The target is a winged helix family transcriptional regulator from Chloroflexota, possibly a single domain of the full protein.

Target sequence: MIHAGDLVIDRERFLVTAHGHPVRLTFLEFNALWAIAEQDGRVISYEQLAESLWGDTAPDARRCLAVIVSRIRAKLGDQADVIDTVTRVGYRLAPSLAA

The binder is an antibody Fv, numbered sequentially along each chain, and it starts as: VH: DVQLQESGPSLVKPSQTLSLTCSVTGDSITNNYWSWIRKFPGNRLEYMGYVNYRGGTSYNPSLKSRISITRDTSKNQYYLDLNSVTTEDTATYYCANLLYLYWGQGTLVTVSA VL: DIVLTQSPATLSVTPGNSVSLSCRASQSLDFGLHWYQQKSHESPRLLIKYESRRASGIPSRFSGSGSGTDFTLSINSVETEDFGMYFCQQNDYPPFTFGGGTKLEIK

Co-folded model of the target and the binder:
Amino acid sequence: MIHAGDLVIDRERFLVTAHGHPVRLTFLEFNALWAIAEQDGRVISYEQLAESLWGDTAPDARRCLAVIVSRIRAKLGDQADVIDTVTRVGYRLAPSLAA
Amino acid sequence: DVQLQESGPSLVKPSQTLSLTCSVTGDSITNNYWSWIRKFPGNRLEYMGYVNYRGGTSYNPSLKSRISITRDTSKNQYYLDLNSVTTEDTATYYCANLLYLYWGQGTLVTVSA
Amino acid sequence: DIVLTQSPATLSVTPGNSVSLSCRASQSLDFGLHWYQQKSHESPRLLIKYESRRASGIPSRFSGSGSGTDFTLSINSVETEDFGMYFCQQNDYPPFTFGGGTKLEIK
């Protein structure tokens, strides 16, 4: 289970809540969010994330990931900034304000 | 290369437990999601369930009372137990990875008296 | 459960011609639509993952497209090795489900 602000990510139940309310993600979106979040603030590169999600690093992986992350952000609403884009590198979980 | 190989008995009697093993090479079963799928006569495919990276499980509700998926990380194997089988459980059983969409070769299990 | 309906059930084609196979989902999917080929006595072979992404080693004559609830597998210039069953599969929402299949016959 990972906490990021008001976001709770529960991999065992395949459940994400924002402010205690369920956020319905697809299987791919959930696994993308988890792969980013489990880095504990470290950047997961586009290539590492693509390999984690579908086992390859096809040339268009960055564009496909951008679509997936955009869909996650739309579903997270006011928690969208939990996912930080590191331009030309990859994604990370935004640093905790309460650390 | 990731490879999945099913093994177990090809004949099971009604009311018994169908037990299968999936041996995984080329990856650790402590990563990712590892599933069982079956194909009935007539080519209908059914997702049965998975075991995840921590040993947590998710099952198709149609099988929830009869199915158990477990693993042995020291052998890099995961298992299917299907209780109280009937002739309607006759199928080809596959192990598969849900994220990479890899399939084993499949094993035919016949349920017959 | 999300129902995947494939059509037609059987499609006959002369080698060299192109075909399209349909998969319709009962609910909108969001990337989690995949296509498999299965020949007699073989395991399913992944062709297209995530709607349009060809799996490794799959010839460029195979392509996937789709929007909303409607998805298409296209095979340009069908070859004799292409005959067999084709299945769509969704893994967006559990329980994951499969289509009933389309049989491709070479005429």

The target site spans helical residues F27 to N31, E51 to W54, R63, C64, V67, I68, R71 and K75, strand residue F14, and loop residues including R11, R24 to T26, G55, D56 and D60. Below, binder residues carry VH or VL, and unprefixed residues belong to the target. All structures and outcomes are computed predictions about the interface, not measurements. Each mutant is built on and compared with the best design so far, the incumbent. The first incumbent is the starting design, which the model cannot place reliably on the target.

What does VL F96V, in CDR-L3, do? It is expected to hurt. Valine is smaller than phenylalanine and has no ring, but neither design settles into a dependable pose, so contacts cannot explain the difference. The starting design stays.

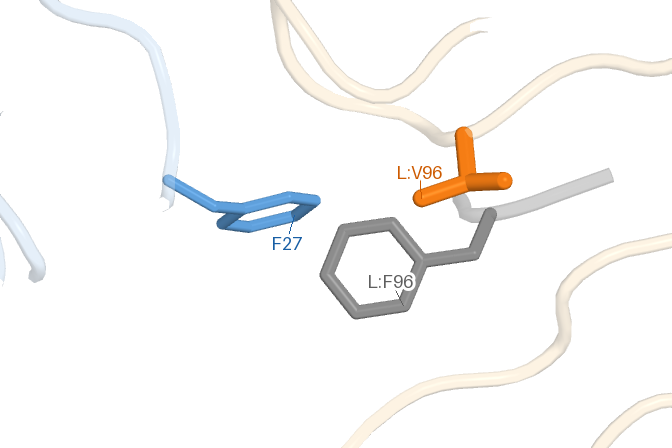
VL F96V near target F27, with the old side chain gray, the new one orange and target residues blue. Each close-up shows one of several predicted models, with close polar atoms joined by dashes; the text counts only contacts that most of the models share.

How does VH R54D, in CDR-H2, fare? Predicted binding is stronger. The Fv now has a credible pose, in which VH D54 forms a salt bridge with R11. The original arginine would probably be repelled there, whereas aspartate supplies the complementary charge. This mutant becomes the incumbent.

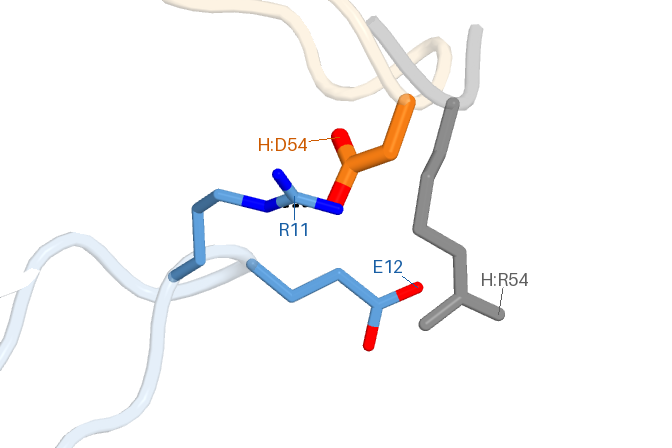
VH R54D with target R11 and E12.

What comes of VL F31M, in CDR-L1? Predicted binding is about the same. The phenylalanine lies against L28 and C64, while the flexible methionine rests on R71. Elsewhere, VH Y50 gains F27, VH L99 gains L53 and VH Y53 hydrogen-bonds to E38, but VL K49 loses its salt bridge with D56. Gains and losses may cancel, and the incumbent stays.

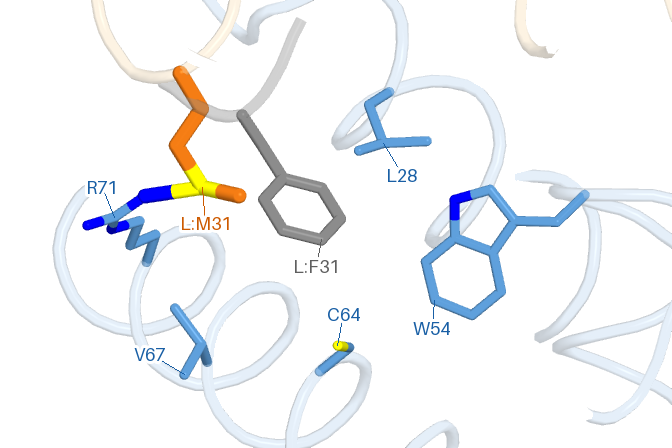
VL F31M among target L28, W54, C64, V67 and R71.

What happens with VL D30W/N91F/Y93E, across CDR-L1 and CDR-L3? The mutant is far less likely to bind, by the model, and has no reliable pose. In the incumbent, VL D30 forms a salt bridge with R71 despite the like charge of nearby E29, VL N91 grazes F27, and VL Y93 lies along R24 and T26. Losing both a charge pair and a packed ring could be costly, though no single mutation can be blamed. None is kept.

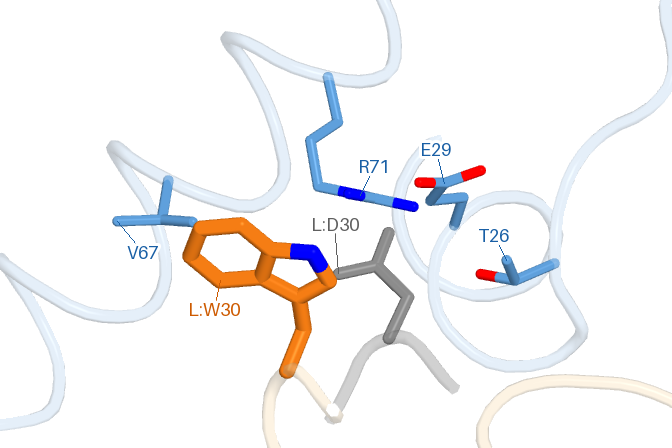
VL D30W with target T26, E29, V67 and R71.

And VL Y93W, in CDR-L3? It underperforms in silico and is dropped. Tyrosine packs against R24 and T26, but with tryptophan the model finds no trustworthy pose. The larger ring system may fit this loop poorly.

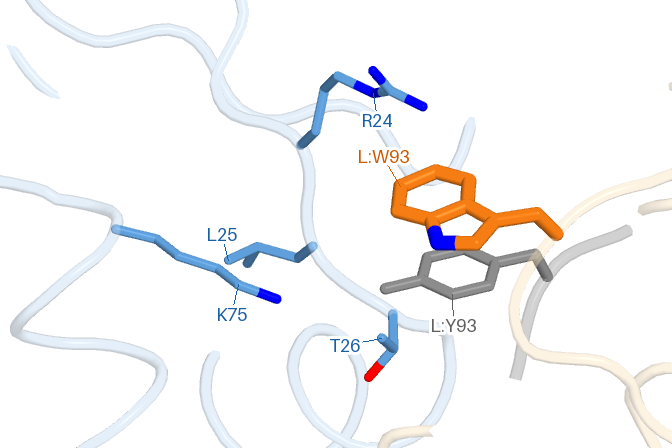
VL Y93W beside target R24, L25, T26 and K75.

What about VH L99D/Y100T, in CDR-H3, together with VL Y93L? The set is predicted to diminish binding greatly, and the pose becomes uncertain. The incumbent has VH L99 against F27, VH Y100 against W54 and G55, and VL Y93 against R24 and T26. Putting a charge beside F27 while removing both rings plausibly spoils this packing, but the effects cannot be separated. The incumbent stays.

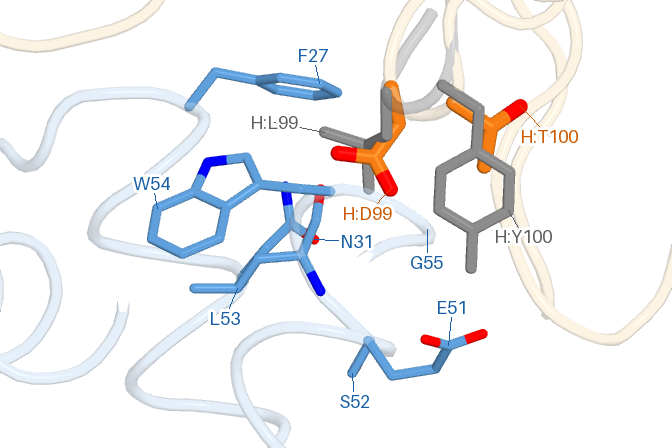
VH L99D/Y100T laid onto the earlier design's pose, near target F27, N31 and E51 to G55.

How does VH Y100R with VL R53P, in CDR-L2, compare? The pair is expected to help. VH R100 retains the packing on W54 and G55 and adds hydrogen bonds to the backbone of E51 and S52, at a helix end where exposed carbonyls tend to suit a positive side chain. VL P53 gives up the arginine's contact with W54 and salt bridge with D56, and only brushes C64.

Around them, VL Y50 hydrogen-bonds to W54, VH Y50 reaches F27 and VH L99 reaches L28, while VH L98 leaves F27 and VL F31 leaves L28. Neither mutation can take the credit alone, and both enter the incumbent.

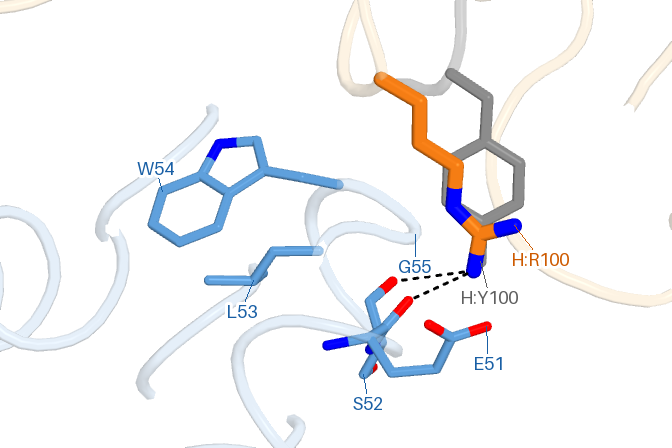
VH Y100R with target E51 to G55.

Does VL N91S, in CDR-L3, change anything? It leaves predicted binding essentially level. Both small polar side chains only skim F27, which may be why the swap matters little, even though VL F31 regains L28. It is not carried forward.

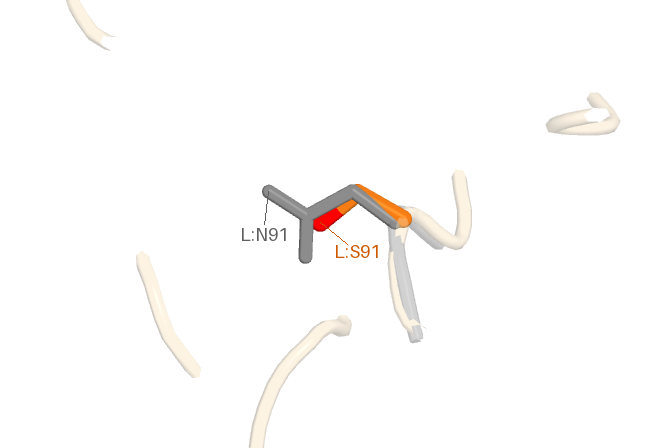
VL N91S, with no target residue close enough to be drawn.

What does VL D92G, in CDR-L3, do? Predicted binding is much weaker, and no dependable pose remains. VL D92 packs against T26, and its backbone hydrogen-bonds to the backbone of F27. Glycine could still make that bond in principle, but it removes the side chain and may leave the loop too flexible to hold it. The aspartate stays.

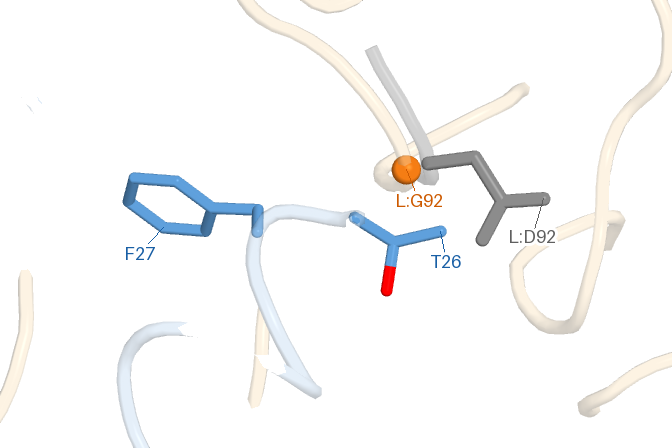
VL D92G beside target T26 and F27.

How does VH N32S, in CDR-H1, turn out? It outperforms the incumbent in silico and replaces it. The asparagine makes only glancing contact with S52 and L53, and the serine has no consistent partner on the target. These contacts do not explain the gain, though a smaller residue might ease crowding.

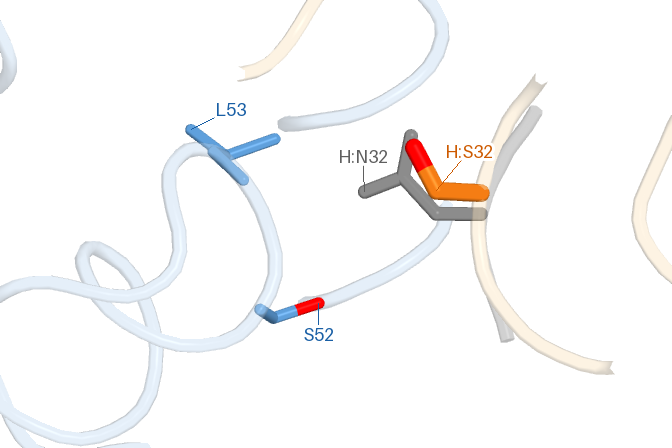
VH N32S near target S52 and L53.

What follows from VL D30E/F31M/Y93F? The combination is expected to hurt. VL D30 pairs with both R71 and K75, whereas the longer glutamate keeps only K75, touches T26 and remains near E29. VL M31 holds V67 and I68 but loses the phenylalanine's contact with C64. VL F93 packs on R24 and T26 as tyrosine does. The lost R71 salt bridge is one possible cause, untested alone, and the incumbent stays.

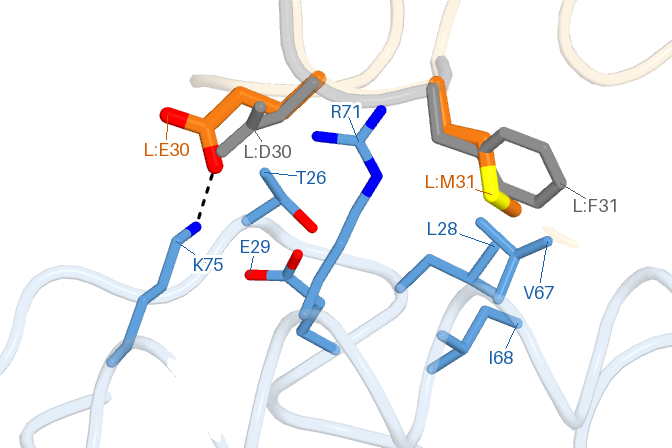
VL D30E/F31M with target T26, L28, E29, V67, I68, R71 and K75.

What about VL P53M/Y93W? This mutant underperforms badly in silico and is set aside. Methionine trades the proline's contact with D60 for R63 and C64. Tryptophan merely brushes R24 and L25, giving up the tyrosine's packing on R24 and T26. New contacts elsewhere, VH R100 with L53, VH Y102 with the G55 backbone and VL D30 packing on R71, evidently do not compensate.

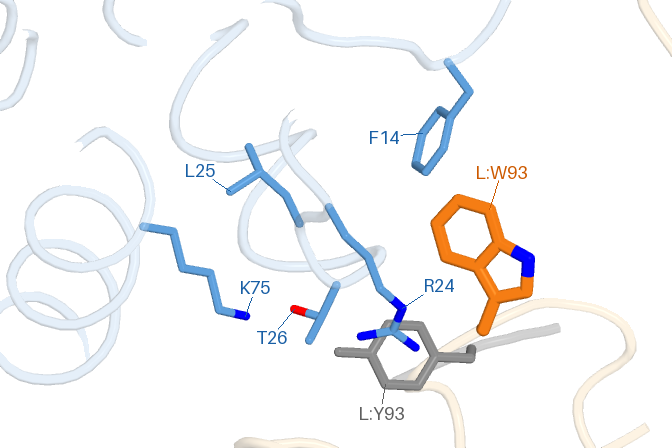
VL Y93W with target F14, R24, L25, T26 and K75.

What does VL Y93W do alone on this incumbent? It is predicted to diminish binding sharply. The ring moves from R24 and T26 to L25 and T26. VL D30 gains packing on R71, but VH Y53 loses its hydrogen bond to R11 and VH L99 loses L28 and N31. The bulkier ring seems to disturb the seating of the whole Fv, and it could account for the previous mutant's result too. Tyrosine stays.

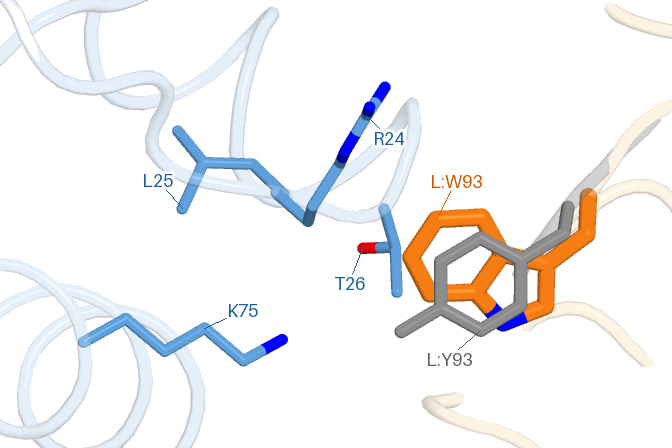
VL Y93W next to target R24, L25, T26 and K75.

How does VH Y33K/R100Y with VL F96Q fare, across CDR-H1, CDR-H3 and CDR-L3? By the model, it is much less likely to bind, and it cannot be placed reliably. In the incumbent, VH Y33 packs on F14, F27 and N31 and hydrogen-bonds to N31, while VL F96 also lies against F27. VH R100 bonds to the S52 backbone and rests on W54. Replacing the rings around F27 with polar side chains is a plausible cause, though not an isolated one. Nothing is kept.

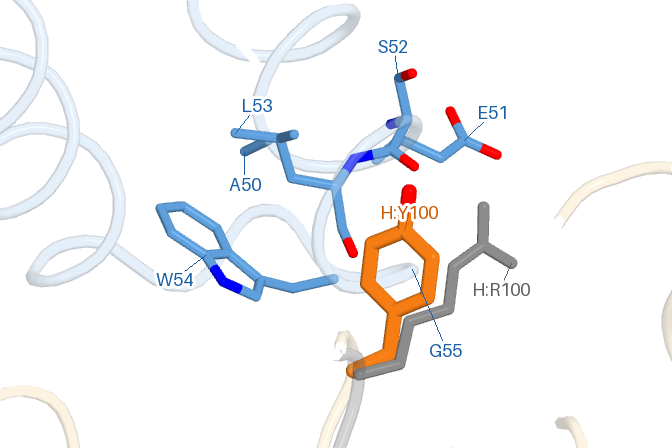
VH R100Y laid onto the earlier design's pose, near target A50 to G55.

And VH Y53P/R100Y with VL P53Y, across CDR-H2, CDR-H3 and CDR-L2? The set is predicted to boost binding. VH P53 still packs against R11 but lacks the tyrosine's hydrogen bond, and the VH D54 salt bridge with R11 returns. VH Y100 trades the arginine's bond to the S52 backbone for broader packing over L53, W54 and G55. VL Y53 reaches R63 and C64, where proline touches D60.

In addition, VH L99 gains L53 and VH Y102 hydrogen-bonds to D56. The credit belongs to the set, and all its mutations join the incumbent. Since VH R100Y also appears in the previous mutant, it is unlikely to be the main trouble there.

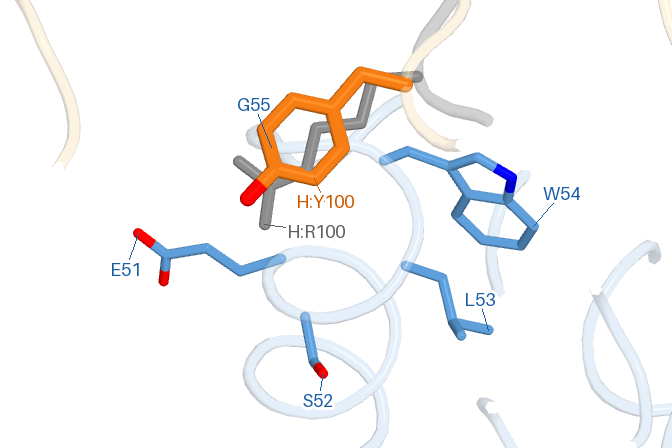
VH R100Y with target E51 to G55.

What comes of VH L99F with VL D30E/Y93W? Predicted binding is weaker. VH F99 touches the same F27, N31 and L53 as leucine. VL E30 keeps the K75 salt bridge and gains T26, but exchanges the R71 salt bridge for a hydrogen bond involving backbone. VL W93 adds L25 to R24 and T26.

Elsewhere, VH Y100 bonds to the S52 backbone, but VH Y102 loses D56, VL F31 loses V67 and VL Y50 loses its hydrogen bond to W54. The tryptophan is a suspect, given its showing alone, and the incumbent stays.

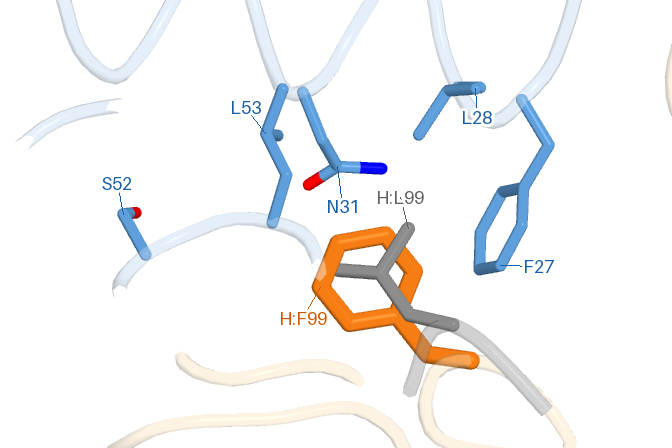
VH L99F among target F27, L28, N31, S52 and L53.

The best design overall therefore carries VH N32S/Y53P/R54D and VL R53Y, with VH position 100 back at its original tyrosine. It has a confidently modelled interface and far outperforms the start in silico.

Its sequence is: VH: DVQLQESGPSLVKPSQTLSLTCSVTGDSITNSYWSWIRKFPGNRLEYMGYVNPDGGTSYNPSLKSRISITRDTSKNQYYLDLNSVTTEDTATYYCANLLYLYWGQGTLVTVSA VL: DIVLTQSPATLSVTPGNSVSLSCRASQSLDFGLHWYQQKSHESPRLLIKYESYRASGIPSRFSGSGSGTDFTLSINSVETEDFGMYFCQQNDYPPFTFGGGTKLEIK

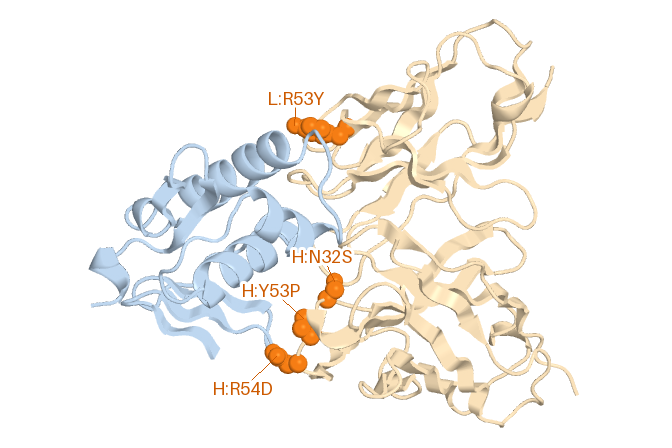
The whole final complex, with the target pale blue, the binder pale orange and side chains that differ from the start as orange spheres.

The predictions favor a hydrophobic center with complementary charges on either side. VH Y33, VH L99 and VL F96 surround F27, with VH Y33 also hydrogen-bonding to N31. VL F31 and VL Y50 cover L28 and reach toward V67, I68 and W54, although methionine is tolerated at VL 31. The L53 to G55 stretch accepts a large side chain at VH 100, tyrosine or arginine depending on its companions, and VL Y53 extends the packing to R63 and C64.

At the edges, the model favors aspartate at VH 54 facing R11, and at VL 30 facing R71 and K75. Along R24 to F27, it favors keeping VL D92 and VL Y93. Serine is preferred to asparagine at VH 32, while either serves at VL 91.

The clearest things to avoid, by these predictions, are arginine at VH 54, glycine at VL 92, tryptophan at VL 93 and valine at VL 96. Polar replacements around F27 and glutamate at VL 30 also look unfavorable, though they appear only alongside other mutations.